# Mutating a minibinder against a Sulfolobaceae DUF3211 protein

Our target is a DUF3211 domain-containing protein from Sulfolobaceae.

Target sequence: MMKVEKEIKTNQDIDVVMTIFSDPAFTIPQIFPGIASIKCIEPEIFEAEGKFLAFSYKVKGRVYKGVDEVRIIYDSDRGNGILYIRKKDNNTLQIILEHDNKLTAFLGKPYVSSNLDRLAENIDEIIRLERIKRKI

Starting minibinder: DLGMTPAQLIRELIESSVHATRNDEEDEAIDTLRLIAENYRDTPRVHRAARALTRAVIRVKRAKRRRQ

The predicted pose of the binder on its target:
């Protein structure tokens, strides 16, 4: 079981951040490597396609909203997993990705970690632009 | 399986091994590399590379312990 996690500090309204991260059309491309397309069949159900290394992959998943936590449970042709997005406090978001296929997890870990580092470095600007786009 | 040549796969295994040593995840990497070596017994280049990377990560782990 691969586990990648990152705590992200933000000056943006944490409740707005959680709302934005509850949308898989935003969240999945930010974290999963090489996502080329994503569509939501329902607001909480998505299908995505991407290319990572030399292979194409497909992901299907569902978003579950809880108190201070968003969970995205996904199945893919390269393994299954759970993405957790947690409000830790008013300025801290925690992202945890667990993936069950050991080979694809090992190969993917540096790329997911890089995506999370980039997200953490740019979180305030990314959220600012999303708020403008979404008029929130 | 992954659509990669042996050379491409070996390059990615090296990258993931380096990532693991930079993040103090040597135990997990060693376990995974051993599994990969077993799964690729019929692909000699990949098998040998995975075993070599396992030994290399073990050496890094031991070197870190000696500095403590």
């Amino acid at each position: 079981m691969m586990k990648v996690e990152k705590e992200i500090k933000t000056n943006q309204d944490i409740d707005v951040v959680m709302t934005i991260f509850s949308d898989p059309a935003f969240t999945i491309p930010q974290i999963f490597p090489g996502i080329a397309s994503i569509k939501c069949i329902e607001p909480e159900i998505f299908e995505a396609e991407g290319k990572f290394l030399a292979f194409s992959y497909k992901v299907k998943g569902r978003v579950y909203k809880g108190v201070d936590e968003v969970r995205i449970i996904y199945d893919s042709d390269r393994g299954n997993g759970i993405l957790y997005i947690r409000k830790k406090d008013n300025n801290t978001l925690q992202i945890i990705l667990e993936h069950d296929n050991k080979l694809t997890a090992f190969l993917g870990k540096p790329y997911v970690s890089s995506n999370l580092d980039r997200l953490a470095e740019n979180i305030d600007e990314i959220i600012r632009l999303e708020r403008i786009k979404r008029k929130i | 399986d992954l659509g990669m040549t042996p050379a491409q796969l070996i390059r990615e295994l090296i990258e993931s091994s380096v990532h693991a040593t930079r993040n103090d995840e040597e135990d997990e990497a060693i376990d995974t590399l051993r599994l990969i070596a077993e799964n690729y017994r019929d692909t000699p280049r990949v098998h040998r590379a995975a075993r070599a990377l396992t030994r290399a990560v073990i050496r890094v782990k031991r070197a870190k312990r000696r500095r403590q």

Every structure and binding outcome here is a computer model's prediction, not a measurement.

## H19L

We begin in the binder's first helix, where His19 rests against the target's Pro110. If we introduce H19L, what we will see is much looser predicted binding.

The model cannot settle on a position for this design, so we have no new contacts to inspect. Leucine is a reasonable partner for proline, which suggests that histidine offers something more, perhaps its flat ring or its polarity. The starting design remains the current lead.

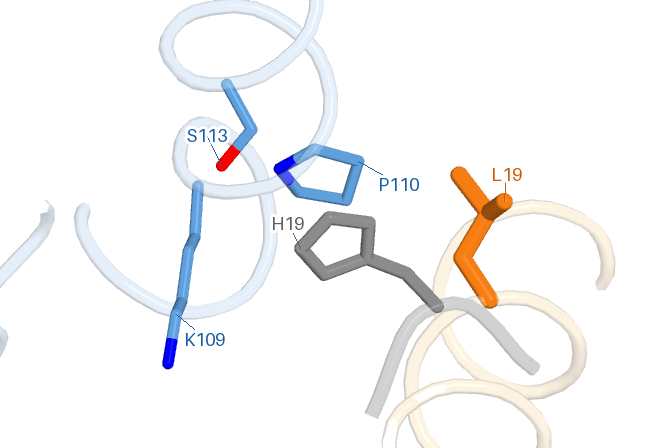
H19L near the target's Lys109, Pro110 and Ser113, with the old side chain in gray, the new one in orange and target residues in blue. Here and below, any dashes link polar atoms that lie close in one sampled model; the description keeps to bonds found in a majority of the models.

## H19R+E28D

Now the same histidine, beside the target's Pro110, becomes arginine. In the binder's second helix, Glu28, which has no lasting contact with the target, becomes aspartate. Following H19R+E28D, the complex is predicted to be far less stable.

No reliable bound structure emerges. Arginine may be repelled by the target's nearby Lys109, and aspartate supports a helix less well than glutamate, but we cannot separate the two effects.

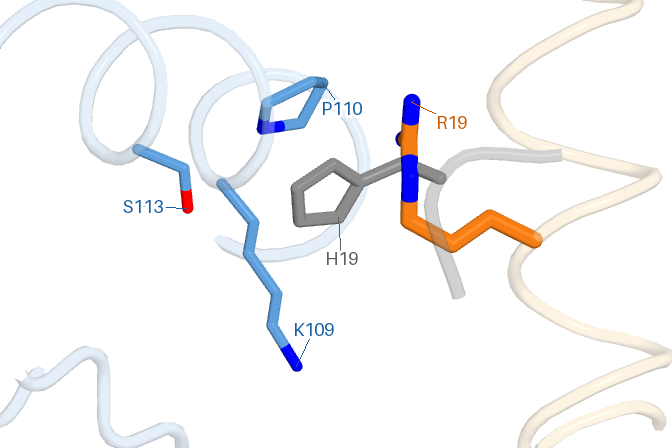
H19R beside the target's Lys109, Pro110 and Ser113.

## T32S+Y40T

Consider T32S+Y40T, both in the binder's second helix, where Thr32 touches the target's Phe106 and Tyr40 lies against its Leu103. Relative to the current lead, the predicted affinity is sharply lowered.

Ser32 still meets Phe106, but Thr40 makes no consistent contact with the target. Losing the aromatic ring that covers Leu103 is a plausible cause, although the smaller side chain at position 32 may contribute.

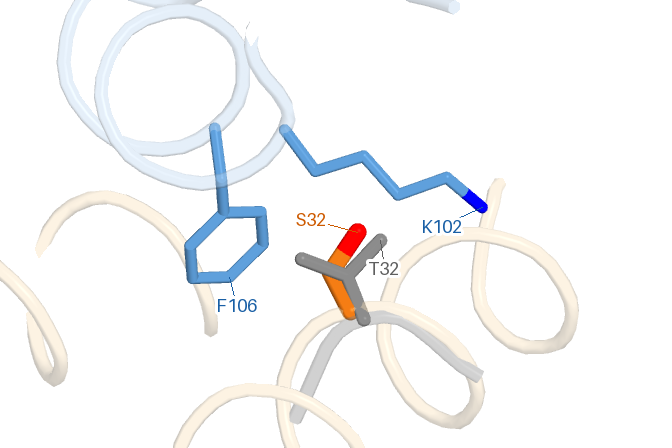
T32S with the target's Lys102 and Phe106.

## S16M

Ser16, in the binder's first helix, sits against the target's Phe106 and hydrogen bonds to that residue's backbone. When S16M is introduced into the current lead, modelled binding declines steeply.

The placement of this design is uncertain. A serine that reaches the target's backbone must lie very close to it, so there is probably little room for the much longer methionine.

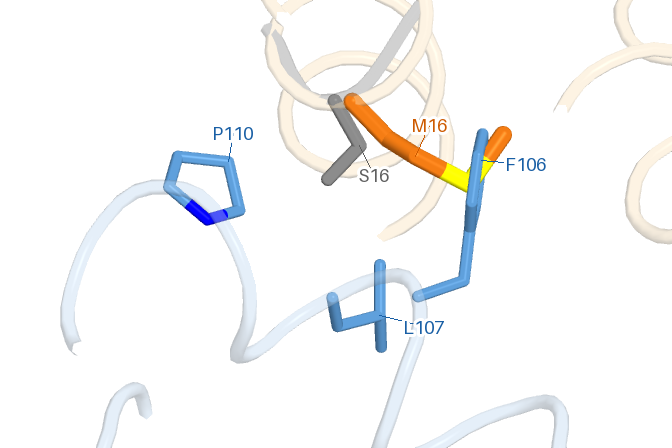
S16M laid onto the earlier design's pose, with the target's Phe106, Leu107 and Pro110.

## D1L+S16N

The binder's Asp1, in its opening loop, makes a backbone hydrogen bond to the target's Arg78. Here it changes along with Ser16, the partner of the target's Phe106. If we introduce D1L+S16N, we can expect much looser binding.

Again, the model offers no trustworthy arrangement. Asparagine can hydrogen bond but is larger than serine, so crowding could explain this result too. We cannot tell what Leu1 contributes.

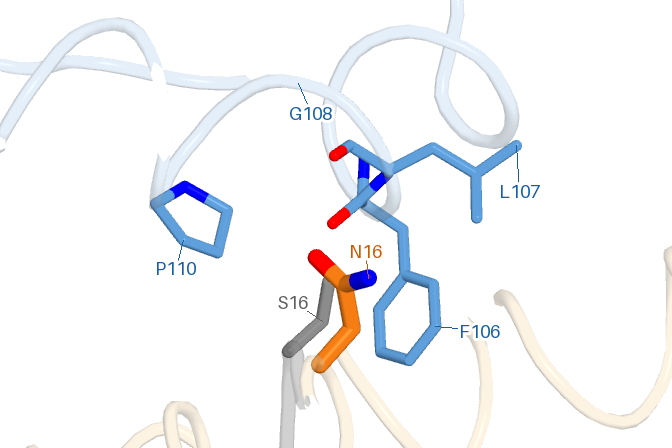
S16N among the target's Phe106, Leu107, Gly108 and Pro110.

## D1S

This design changes only the binder's Asp1, with its backbone hydrogen bond to the target's Arg78. Following D1S, the modelled complex is more stable.

Yet Ser1 only grazes Arg78, and the hydrogen bond is gone, so the contacts do not explain the gain. We carry D1S forward, and this design becomes the current lead.

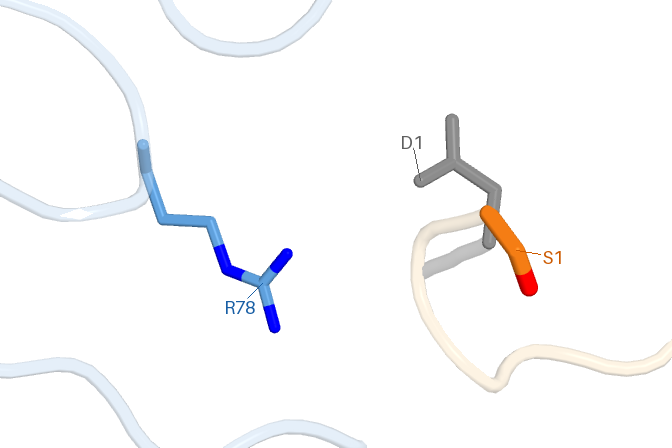
D1S next to the target's Arg78.

## S16V+L33V

Consider S16V+L33V. The binder's Ser16 and Leu33 meet the target's Phe106 from the first and second helices, respectively. Relative to the current lead, the computed affinity is greatly lowered.

Without a dependable structure, we have to reason from chemistry. Valine branches close to the backbone, so it may crowd position 16 while falling short of Phe106 from position 33. It also favors a helix less than leucine does.

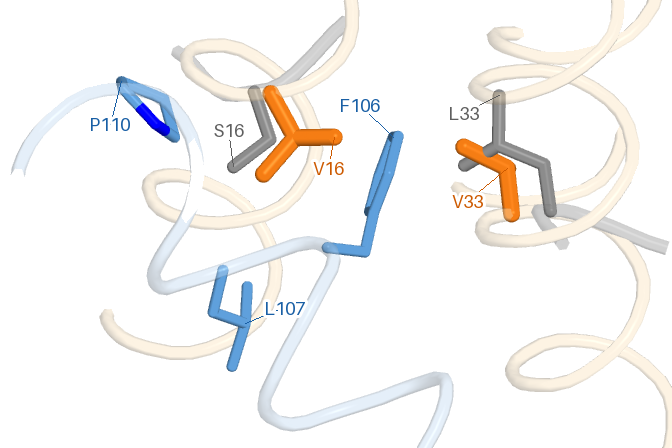
S16V+L33V superimposed on the earlier design's pose, with the target's Phe106, Leu107 and Pro110.

## S16F+E25L

Next, the binder's Ser16, against the target's Phe106, changes together with Glu25, a second-helix residue that forms a salt bridge with the target's Lys109. When S16F+E25L is introduced into the current lead, predicted binding declines dramatically.

The model finds no convincing way to seat this binder. A phenyl ring is probably too bulky for position 16, and leucine cannot pair with lysine's charge. Either mutation could be responsible, or both.

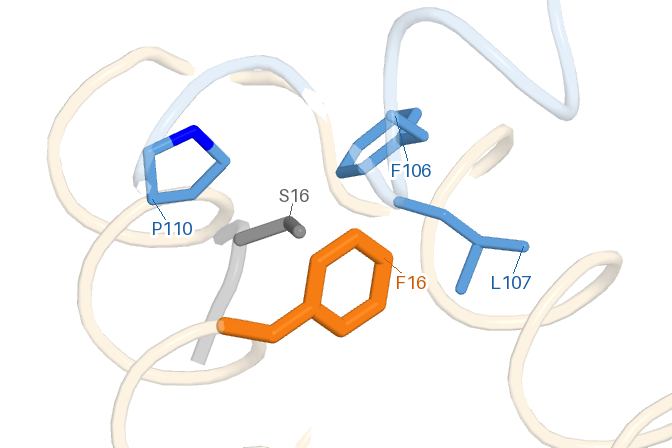
S16F with the target's Phe106, Leu107 and Pro110.

## L33T

Here the binder's Leu33, which presses against the target's Phe106, changes alone. If we introduce L33T, what we will see is far looser binding in the model.

The new contacts are uncertain, but this time we know which position is responsible. Threonine, like valine, is short and branched, and it is also polar. The site appears to need leucine's hydrophobic reach, whether to meet Phe106 or to brace the binder's own helices.

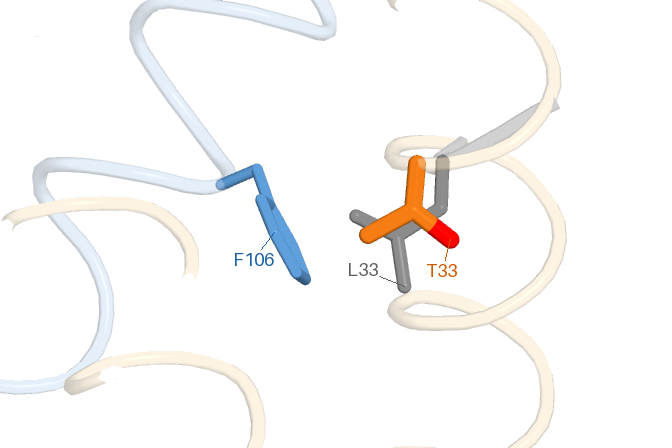
L33T placed on the earlier design's pose, beside the target's Phe106.

## S1D+N39M

The binder's Ser1, in faint contact with the target's Arg78, returns to aspartate. Meanwhile Asn39, in the second helix and without a regular partner on the target, becomes methionine. Following S1D+N39M, the complex is predicted to be more stable.

Asp1 regains its backbone hydrogen bond to Arg78, Met39 brushes the target's Leu103, and the binder's Ile36 now reaches the target's Phe106. Notice that this design differs from the start only by N39M and ranks above it, so methionine helps in that setting, perhaps by extending the helix's hydrophobic face. This is now the current lead, carrying Asp1 and Met39.

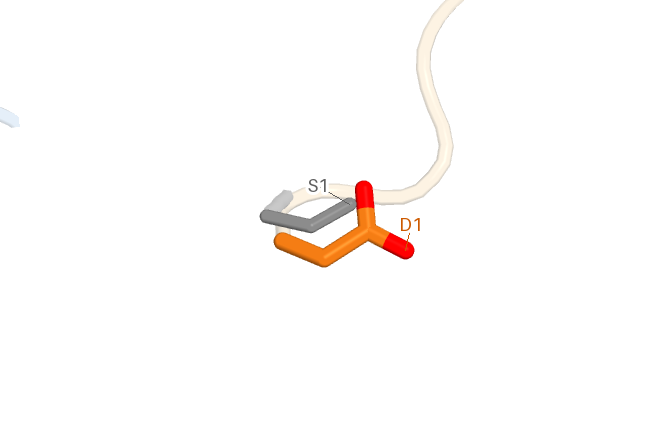
S1D, with no target residue close enough to be drawn.

## T32V

Consider T32V, at a second-helix position where the binder touches the target's Phe106. The mutation keeps the shape but exchanges a hydroxyl for a methyl. Relative to the current lead, the predicted affinity is lowered.

Val32 still lies against Phe106, so the contacts give no clear reason. One possibility is that the hydroxyl suits a partly exposed site near the target's Lys102. We keep threonine.

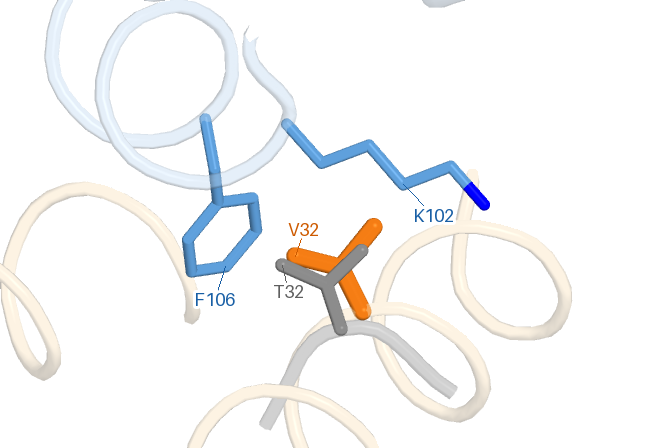
T32V alongside the target's Lys102 and Phe106.

## L9W+S17Y

Back in the binder's first helix, Leu9 nestles against the target's Leu107, while Ser17 only just reaches its Phe106. When L9W+S17Y is introduced into the current lead, computed binding declines severely.

No well-defined complex comes out of the prediction. Both mutations add large aromatic rings, which may hold the helix away from the target or disturb the binder's own packing. We cannot assign the loss to either one.

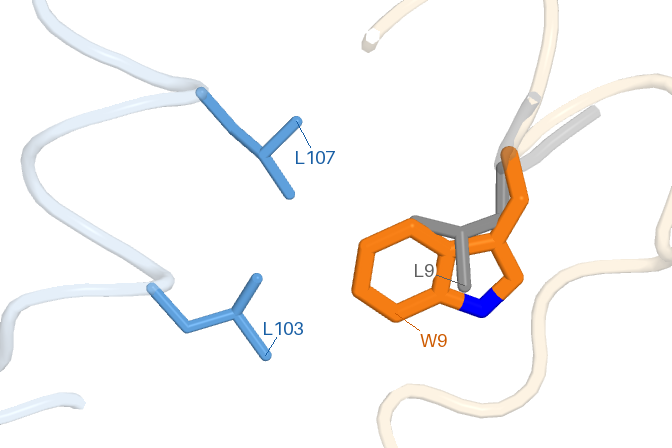
L9W near the target's Leu103 and Leu107.

## L13E+E15D

On the same binder helix, Leu13 contacts the target's Phe106 and Leu107, and Glu15 skims its Pro110. If we introduce L13E+E15D, the prediction is much looser binding.

The bound arrangement is again unresolved. The likelier cause is L13E, since burying a charge against hydrophobic side chains is costly, though Asp15 may also weaken the helix.

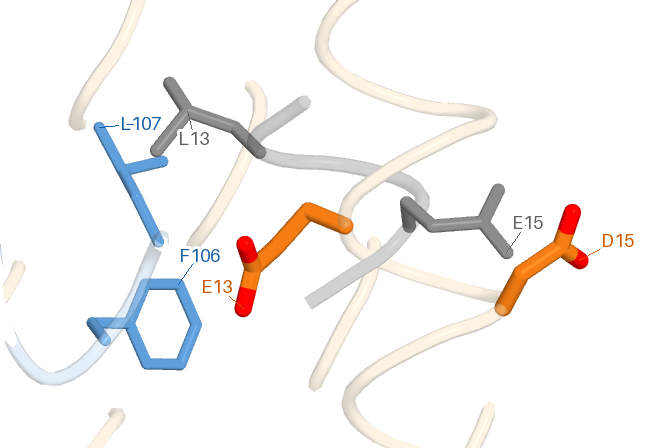
L13E+E15D overlaid on the earlier design's pose, with the target's Phe106 and Leu107.

## E15I+S16A

Now two neighbors on the binder change: Glu15, lightly touching the target's Pro110, and Ser16, which in the current lead contacts both Phe106 and Pro110 and hydrogen bonds to the Phe106 backbone. Following E15I+S16A, the modelled complex is more stable.

Ile15 settles against Pro110, and Ala16 stays against Phe106 without the hydrogen bond. That bond is therefore dispensable here, which points to size as the problem with methionine, asparagine, valine and phenylalanine. Isoleucine plausibly gives the proline ring a better nonpolar partner, while alanine fits a tight space and favors a helix. Neither is tested alone, and both go forward into the current lead.

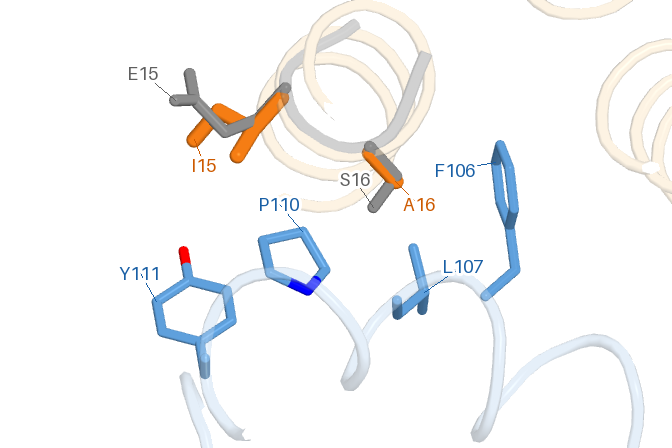
E15I+S16A facing the target's Phe106, Leu107, Pro110 and Tyr111.

## E12I+T32D

Consider E12I+T32D. Glu12, in the binder's first helix, leans on the target's Leu53 and hydrogen bonds to its Tyr111. Thr32, in the second, touches the target's Lys102 and Phe106. Relative to the current lead, the expected affinity is greatly lowered.

The new contacts look attractive: Ile12 meets the target's Leu53 and Leu107, and Asp32 forms a salt bridge with Lys102 while staying against Phe106. But the Tyr111 hydrogen bond disappears, the binder's His19 loses a contact with the target's Lys109, and its Ala29 parts from Phe106. The new salt bridge apparently cannot offset those losses and the likely cost of a charge beside a hydrophobic ring.

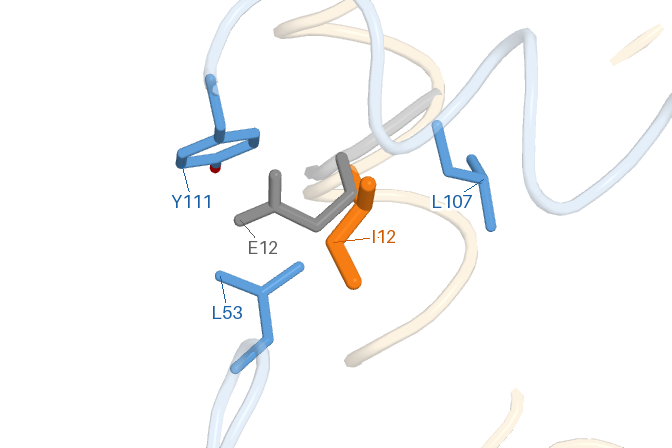
E12I with the target's Leu53, Leu107 and Tyr111.

## S17P

The binder's Ser17 lies within the first helix and makes only glancing contact with the target's Phe106. When S17P is introduced into the current lead, predicted binding declines sharply.

The model cannot place this design with any certainty. Proline lacks the backbone amide hydrogen that a helix relies on, so it probably distorts the stretch carrying the binder's Ala16 and His19.

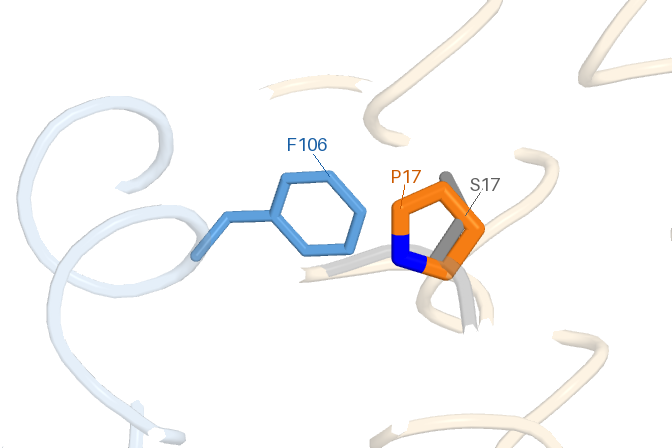
S17P near the target's Phe106.

## I15F

We return to the binder's Ile15, which sits on the target's Pro110. If we introduce I15F, what we will see is roughly steady predicted binding.

Phe15 keeps the Pro110 contact and also reaches the target's Tyr111. The position seems to accept either hydrophobic side chain, with no clear benefit from the extra contact. The current lead keeps isoleucine.

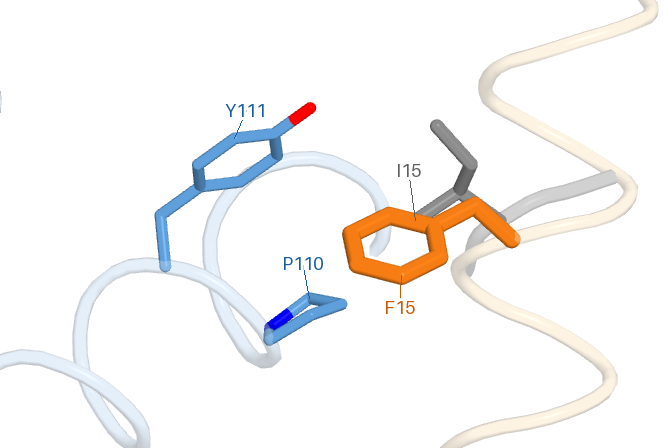
I15F beside the target's Pro110 and Tyr111.

## E12W+H19L

In the current lead, the binder's Glu12 touches the target's Leu53 and hydrogen bonds to its Tyr111, while His19 lies against the target's Lys109 and Pro110. Following E12W+H19L, the complex is computed to be far less stable.

Trp12 retains only Leu53, and Leu19 only Pro110. H19L alone is already very costly in the starting design, so it may account for much of this loss. The missing Tyr111 hydrogen bond could add to it. Neither mutation is kept.

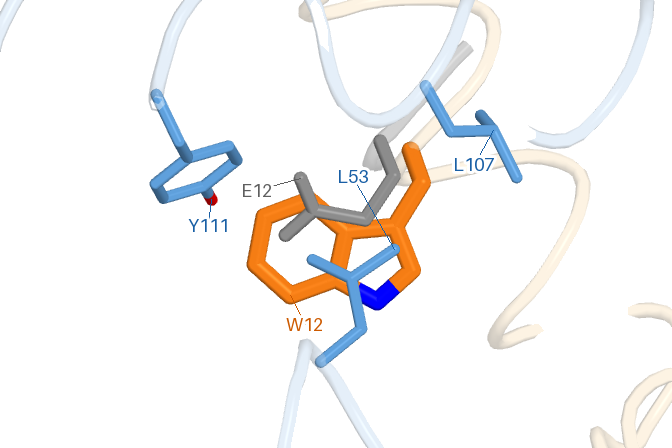
E12W among the target's Leu53, Leu107 and Tyr111.

## E15I+S16A+N39M

The best design in this series carries E15I+S16A+N39M, with position 1 back at aspartate. Its predicted binding is far better than that of the start, and its interface is modelled with confidence.

Its sequence is: DLGMTPAQLIRELIIASVHATRNDEEDEAIDTLRLIAEMYRDTPRVHRAARALTRAVIRVKRAKRRRQ

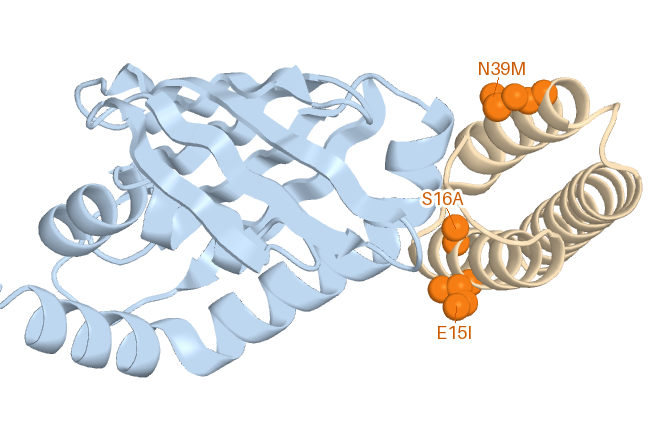
The whole final complex, with the target in pale blue, the binder in pale orange and the side chains that differ from the start as orange spheres.

So what does this target want? The predictions favor two helices that cover its Leu103, Phe106 and Leu107 with mostly hydrophobic side chains. Phe106 is the center, surrounded by the binder's Leu13, Ala16, Ala29, Thr32, Leu33 and Ile36. The binder's Leu9 and Leu13 cover Leu107, while its Ile36, Met39 and Tyr40 cover Leu103. From the binder's opening loop, Leu2 and Met4 reach the target's Phe55 and Leu53.

On the binder, the predictions favor a very small residue at 16, leucine at 33, threonine at 32, methionine at 39, and isoleucine or phenylalanine at 15, facing the target's Pro110. Around the edge, they favor keeping His19 and probably Glu12 and Glu25, which pair with the target's Tyr111 and Lys109, although neither glutamate is mutated alone.

They argue against bulk at binder position 16, proline within the first helix, and a short, branched residue at 33. Less certainly, because those mutations come in pairs, they also disfavor negative charge at 13 or 32, large rings at 9 and 17, and a small replacement for Tyr40.